# Recognition of a potential acrAB operon repressor by a nanobody

The starting design was a 119-residue nanobody whose CDR loops rested against a largely helical surface of a potential acrAB operon repressor from Bacillota. All structures and effects on binding described here were computed, not measured.

Target sequence: MGNRKEEILIVALHLFARDGYEAVSVSQIAGELDMTKGALYRHYKSKRDIFDSIVKRMEQQDGEQASDYDMPEDEKESMPEEYEDISLDDFVEYSKSMFEYWTEDDFASSFRKMLTIEQFRSEEMQNLYQQYLVSGPAEYVKELFKNMKMNHPEENAVKFYANMFFYYSLYDGAANKTKAKSQFEQMLDRIVEEMKKYEL

Starting nanobody: EVQLVESGGGLVQPGGSLTLSCAASGSVDSGSRYAWYRQAPGKKRELVAGILGIGITDYMDSVKGRFTISRDNAKNSVYLQMNSLRAEDTAVYYCAAKLRGIGGSLYYWGQGTLVTVSS

Backbone model:
Amino acid sequence: MGNRKEEILIVALHLFARDGYEAVSVSQIAGELDMTKGALYRHYKSKRDIFDSIVKRMEQQDGEQASDYDMPEDEKESMPEEYEDISLDDFVEYSKSMFEYWTEDDFASSFRKMLTIEQFRSEEMQNLYQQYLVSGPAEYVKELFKNMKMNHPEENAVKFYANMFFYYSLYDGAANKTKAKSQFEQMLDRIVEEMKKYEL
Amino acid sequence: EVQLVESGGGLVQPGGSLTLSCAASGSVDSGSRYAWYRQAPGKKRELVAGILGIGITDYMDSVKGRFTISRDNAKNSVYLQMNSLRAEDTAVYYCAAKLRGIGGSLYYWGQGTLVTVSS
Repeated sequence: MGNRKEEILIVALHLFARDGYEAVSVSQIAGELDMTKGALYRHYKSKRDIFDSIVKRMEQQDGEQASDYDMPEDEKESMPEEYEDISLDDFVEYSKSMFEYWTEDDFASSFRKMLTIEQFRSEEMQNLYQQYLVSGPAEYVKELFKNMKMNHPEENAVKFYANMFFYYSLYDGAANKTKAKSQFEQMLDRIVEEMKKYEL
Repeated sequence: EVQLVESGGGLVQPGGSLTLSCAASGSVDSGSRYAWYRQAPGKKRELVAGILGIGITDYMDSVKGRFTISRDNAKNSVYLQMNSLRAEDTAVYYCAAKLRGIGGSLYYWGQGTLVTVSS
């Protein structure tokens, strides 16, 4: 992606994450970069094209590419075997790293905030928000716990992910970000200890 | 439990057309990404076309302008319209649904439907 096209994308994302999609104009985006609206249109066809490009970049940032033939082939039957190799402790550490990603990475955190604002504006935005931040992650954790042979995998997945989901919001409003992150991690550890207790 | 069932494959002459269908059931919501992949004998599975819940589409270069992916969220169905078919399009075509995780993804796959393009 060219340097100027990337700058437009990032500025637009920040404005959408602050003010919401509808409140942001192409003129406002261009103004942040000291460029004309016409110059911006050489790079993007519309405000919607910018939004669509943000979503495409988020998909690519997660390692998805049209030409990626070495992506894991996660067939339903092969996925249980792959998940049986990952320990609950390793998944907990991965989850702490991903909490940091969704709260502290500039692009990922702004994308999460944009979806949070937009979820109430249309069924389309509600579905995207659910996929990235609610039902998608919760179902993902459920399938992982099922493959680990955990008791009550659906209930435990909701408990596990609800902790992350709640702390995204708490982190966003916290004066002390380090403390908020520590509180999340401590609570996650407690939830996992309770889950291990009932495995016996 | 997510299940994906493809249909519409078959034998077709070069330059012909086929429509593949994929019916999804289970907990995959309408915001999920669907895709068509294909695998020719002795080759790796490759992404042909993808569609997001918000209607964004993407295509591999060799099928752009010939193939069209679409979805019907009310029916939980995804379609691949294949026009101007060529011999190199011969493959087993798989429907896939992507479930986004905390930072990775989980894919669900159909059983595949064979497309043969031959004189």

Residues are numbered sequentially along each chain, not by an antibody scheme. In CDR1, Ser27 and Ser30 hydrogen-bonded to target Glu139 and Asn127, respectively. In CDR2, Leu52, Ile54 and Ile56 lay along the target helix carrying Val55 and Glu59. CDR3 formed salt bridges to that glutamate through Lys98 and Arg100, and placed Ile102 among target Phe91, Ser95, Met98, Tyr161 and Met164.

1. Judged against the starting design, Leu52 to Tyr in CDR2 conferred essentially no change in predicted binding. Both side chains leaned on target Glu59, so the larger ring apparently found nothing further to use. Leucine was retained.

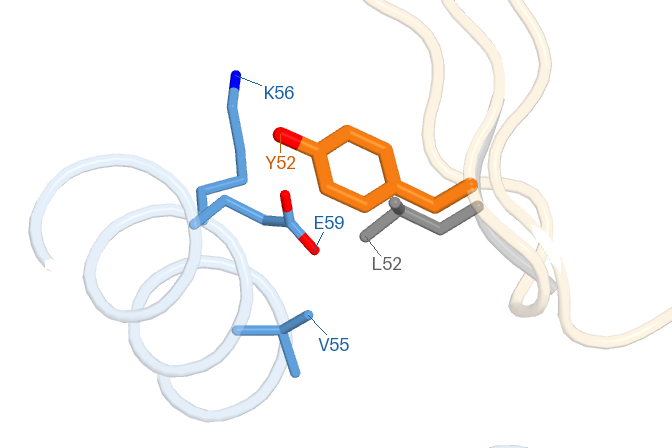
Leu52 to Tyr beside target Val55, Lys56 and Glu59, with the old side chain gray, the new one orange and target residues blue. These views use one predicted model apiece and draw its polar contacts as dashes; a bond that most other predictions lack is treated as absent in the text.

2. With Gly101 to Val in CDR3, the nanobody was expected to bind less strongly. Glycine had only grazed target Pro137 and Tyr140, and the mutant could not be placed reliably. Valine may have lacked room or disturbed a backbone shape that glycine allowed. The swap was dropped.

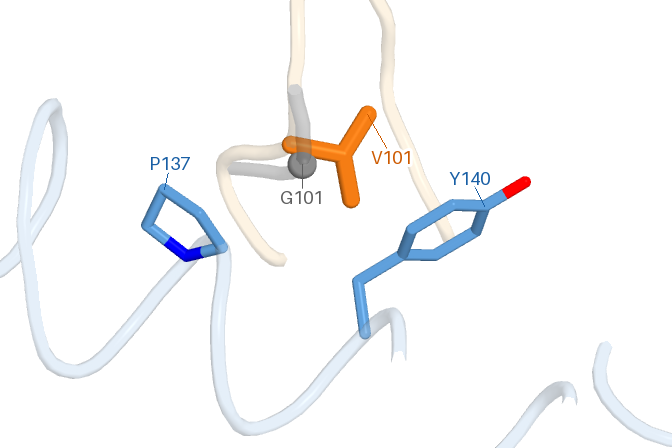
Gly101 to Val near target Pro137 and Tyr140.

3. The computed outcome of Lys98 to Arg with Arg100 to Tyr, both in CDR3, was little change in engagement. Arg98 preserved the salt bridge to target Glu59. Tyr100 gave up arginine's bridges to target Glu59 and Asp62 but still lay against Gln131 and Tyr132, suggesting that its bulk could compensate for the missing charge. Neither swap was kept.

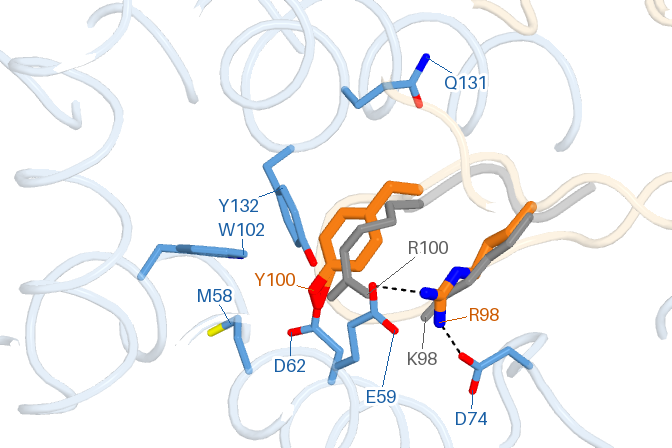
Lys98 to Arg and Arg100 to Tyr, with target Glu59, Asp62, Gln131 and Tyr132.

4. Leu99 to Ala in CDR3 amounted to a downgrade in predicted binding. Leucine had covered target Gly136 and Glu139, and the mutant had no dependable modelled placement. A methyl group was probably too short to fill the shallow spot that glycine leaves on a helix. Leucine stayed.

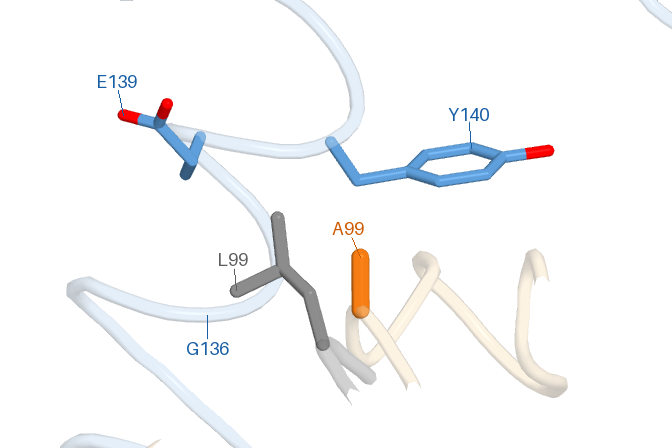
Leu99 to Ala beside target Gly136, Glu139 and Tyr140.

5. Modelled binding by the Ile54 to Val mutant resembled that of the starting design. The shorter CDR2 residue still met target Glu124 and Leu128, lost Val55, and made a backbone hydrogen bond to target Arg48. The loss and gain may have balanced, and the swap was not adopted.

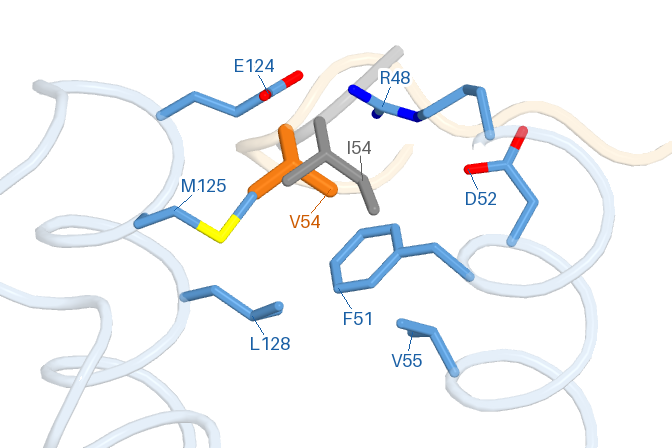
Ile54 to Val among target Arg48, Val55, Glu124 and Leu128.

6. Judged against the starting design, Leu52 to Asp in CDR2 with Leu99 to Tyr in CDR3 conferred diminished predicted binding. No trustworthy arrangement of the complex emerged. Aspartate may have been repelled by target Glu59, or tyrosine may have fitted poorly over target Gly136 and Glu139, where the leucines had rested. The effects could not be separated, and both swaps were discarded.

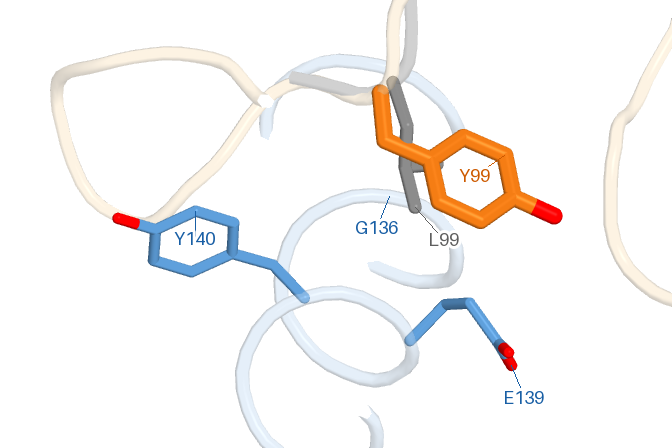
Leu99 to Tyr with target Gly136, Glu139 and Tyr140.

7. Edited by Ile56 to Val in CDR2, the nanobody was predicted to bind more strongly. Valine stayed against target Asp52 and Lys56 but released Val55, while binder Ile54 gained contact with target Asp52. Removing a carbon perhaps let the loop settle more comfortably on the helix. This mutant became the best design so far.

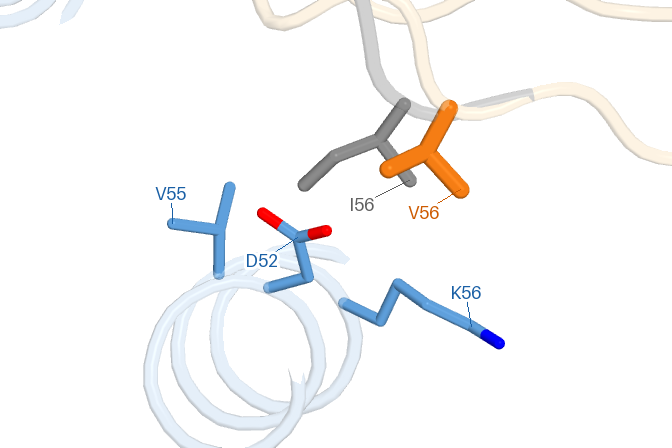
Ile56 to Val against target Asp52, Val55 and Lys56.

8. For Ser30 to Asn in CDR1 with Ser105 to Asn in CDR3, the computed outcome was no appreciable change in engagement. Asn30 touched target Asn127 without serine's hydrogen bond, and binder position 105 remained peripheral. As the nanobody shifted, its Asp29 gained a hydrogen bond to target Ser135 and its Gly31 lost one to target Gln131. The exchanges seemed to cancel, and neither swap was retained.

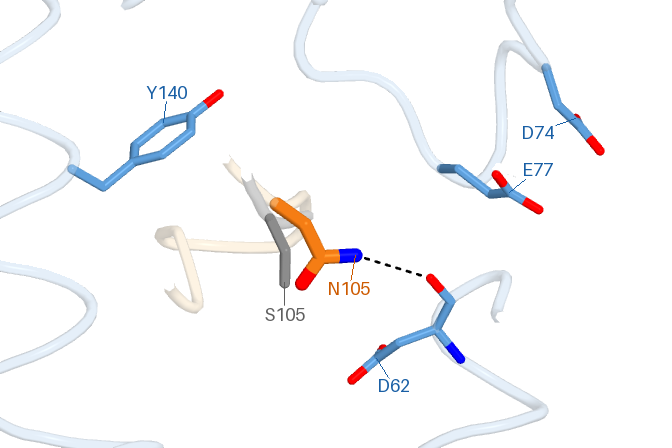
Ser105 to Asn near target Asp62, Asp74, Glu77 and Tyr140.

9. Ile54 to Arg in CDR2 with Arg100 to Ser in CDR3 was a downgrade to modelled binding. Arg54 formed salt bridges to target Asp52 and Glu124, but left Val55 and Leu128 and approached the target's like-charged Arg48. Ser100 lost the bridges to target Glu59 and Asp62 and only skimmed Gln131 and Tyr132. Either swap could have outweighed the new ion pairs, and both were dropped.

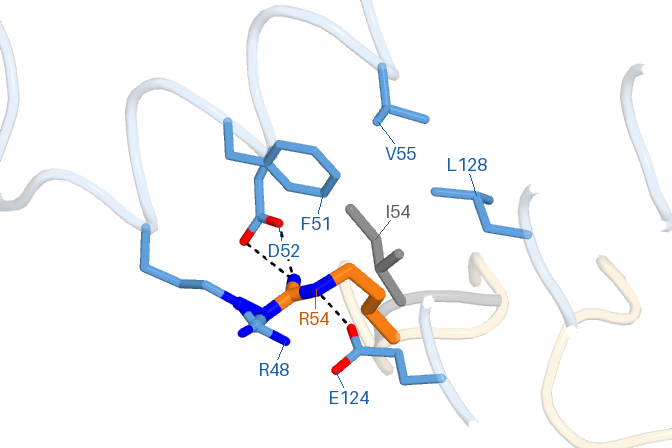
Ile54 to Arg among target Arg48, Phe51, Asp52 and Glu124.

10. Predicted binding by the Gly31 to Ile mutant far surpassed that of the best design so far. This CDR1 position kept its backbone hydrogen bond to target Gln131. Binder Ser30 switched its hydrogen bond from target Asn127 to Ser135, and binder Glu1 gained a backbone bond to target Glu139, although it also neared the like-charged Glu143. Isoleucine added no contact of its own to explain so large a gain, and may instead have shaped the loop. It was carried forward.

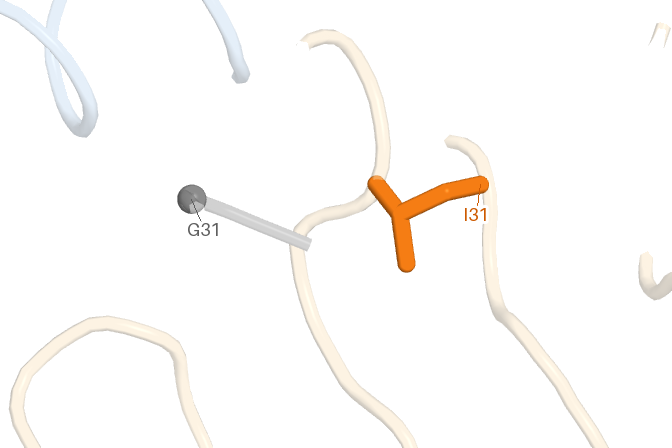
Gly31 to Ile, with the old binder laid onto the new pose and no target residue close enough to draw.

11. Against the best design so far, Ser32 to Asn in CDR1 with Ile102 to Phe in CDR3 conferred no real change in computed binding. Asn32 hydrogen-bonded to target Glu59, which serine had scarcely reached. Phe102 kept isoleucine's mostly hydrophobic neighbours and its backbone bond to target Trp102, adding target Tyr94 and Pro137. The pocket appeared to accept a ring, but the extra contacts brought no net benefit, and the pair was set aside.

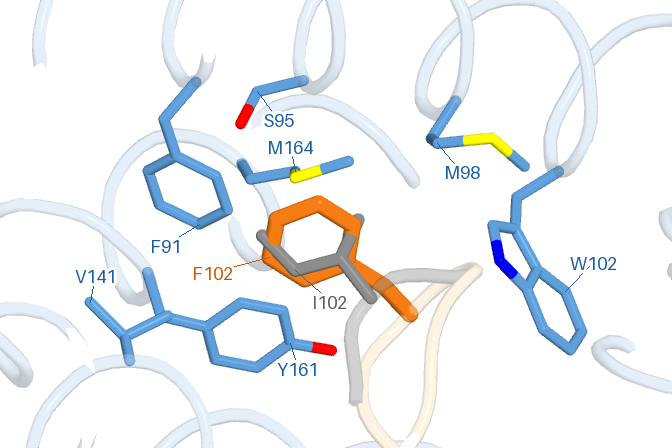
Ile102 to Phe among target Phe91, Met98, Trp102, Tyr161 and Met164.

12. With Gly53 to Ser in CDR2 and Leu99 to Ile in CDR3, the nanobody was expected to bind more strongly. Ser53 hydrogen-bonded to target Gln131, whereas glycine had had no steady partner. Ile99 still covered target Gly136 and Glu139 but no longer Tyr140. The new bond was a plausible contributor, although neither swap was tested alone. Both entered the best design so far.

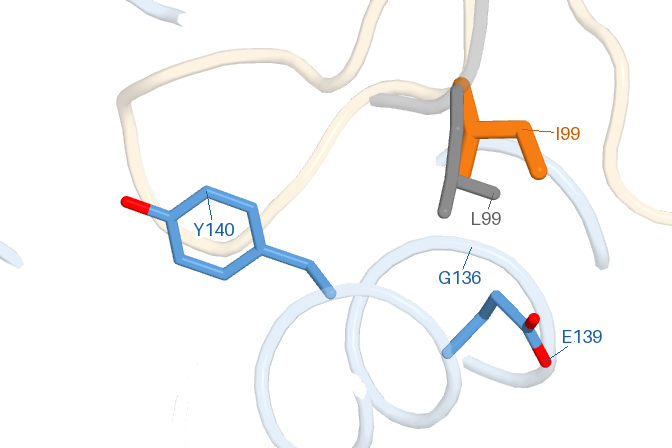
Leu99 to Ile beside target Gly136, Glu139 and Tyr140.

13. The outcome of Leu106 to Asp in CDR3 was a loss of predicted engagement. Leucine had spanned target Glu139, Tyr140 and Glu143, whereas aspartate held only the tyrosine. A short carboxylate probably offered too little nonpolar surface and was unwelcome beside the glutamates. Leucine was retained.

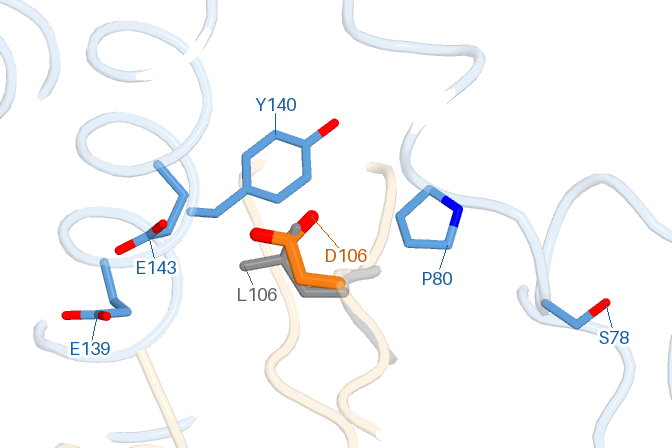
Leu106 to Asp near target Glu139, Tyr140 and Glu143.

14. Leu52 to Arg in CDR2 with Leu106 to His in CDR3 amounted to a large downgrade in computed binding. Arg52 added a salt bridge to leucine's partner, target Glu59, and reached target Lys56. His106 left target Glu139, kept Tyr140 and Glu143, and hydrogen-bonded to target Tyr83. Binder Ile99 also lost target Gly136. These contacts did not readily explain the size of the loss, though burying polar groups in place of leucines may have been costly. The pair was rejected.

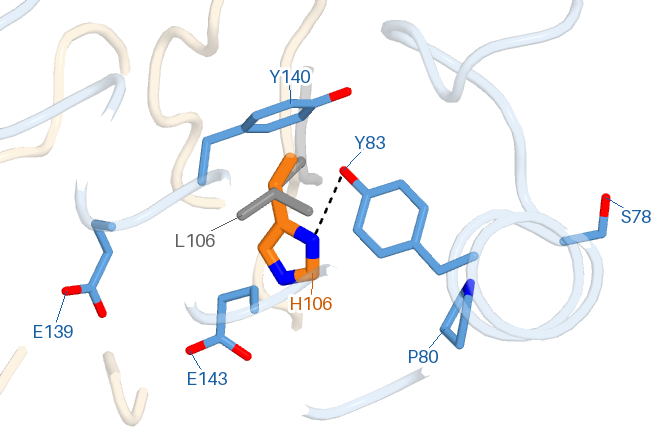
Leu106 to His with target Tyr83, Glu139, Tyr140 and Glu143.

15. Modelled binding by the Arg33 to Tyr mutant resembled that of the best design so far. Either side chain at this CDR1 position merely brushed target Glu59, which probably explained why the charge was dispensable. Arginine stayed.

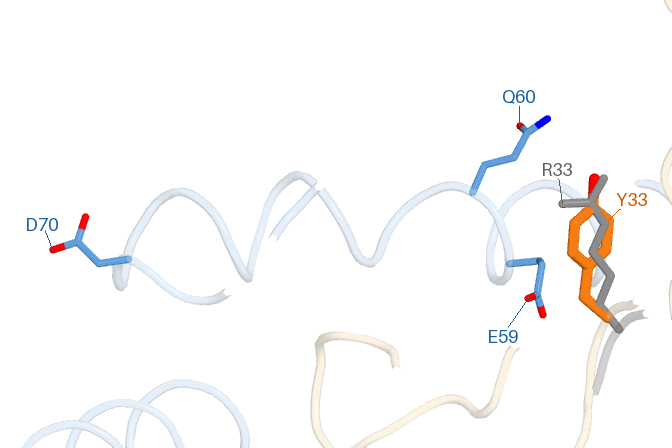
Arg33 to Tyr near target Glu59, Gln60 and Asp70.

16. Judged against the best design so far, Gly104 to Arg in CDR3 left predicted binding about the same. The backbone hydrogen bond to target Tyr94 survived, and arginine also rested against that residue, while binder Tyr107 lost target Glu75. There appeared to be room for a side chain but little reward, and glycine was kept.

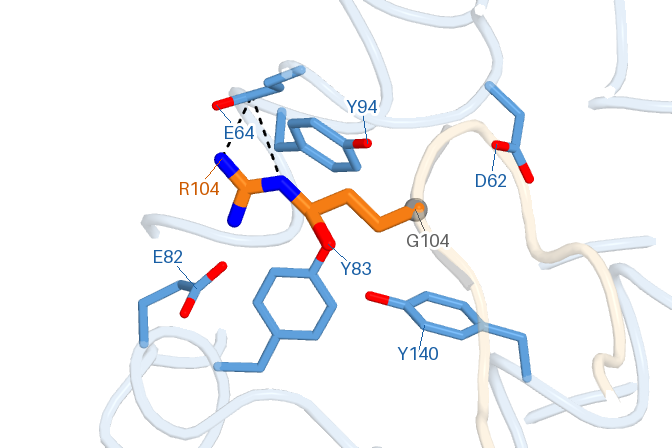
Gly104 to Arg near target Asp62, Tyr83, Tyr94 and Tyr140.

The best design overall was mutant 12, which combined Gly31 to Ile, Gly53 to Ser, Ile56 to Val and Leu99 to Ile. Its modelled interface was confident, and its predicted binding far exceeded that of the starting design.

Final nanobody: EVQLVESGGGLVQPGGSLTLSCAASGSVDSISRYAWYRQAPGKKRELVAGILSIGVTDYMDSVKGRFTISRDNAKNSVYLQMNSLRAEDTAVYYCAAKIRGIGGSLYYWGQGTLVTVSS

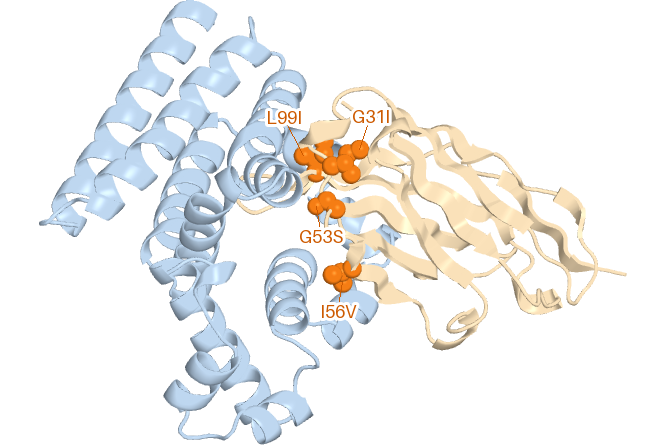
The final complex, with the target pale blue, the binder pale orange and side chains that differ from the start as orange spheres.

Against this acid-rich surface, the predictions favored aliphatic side chains supported by well-placed hydrogen bonds. In CDR3, that meant leucine or isoleucine at 99 over target Gly136, leucine at 106 beside target Tyr140, and glycine at 101. Binder position 102 filled the hydrophobic pocket around target Met98, Tyr161 and Met164, with isoleucine sufficient and phenylalanine tolerated. A positive residue at binder position 98 paired with target Glu59, and a large one at 100 lay against target Tyr132.

In CDR2, the favored set was Leu52, Ser53 bonded to target Gln131, isoleucine or valine at 54, and the compact Val56. In CDR1, Ile31 gave the largest predicted gain, with nearby serines bonding to target Ser135 and Glu139.

The predictions disfavored valine at binder position 101, alanine at 99 and aspartate at 106. Every mutant that replaced an interface leucine or isoleucine with a charged residue fared worse, even when new salt bridges formed, although only at 106 was such a swap tested alone.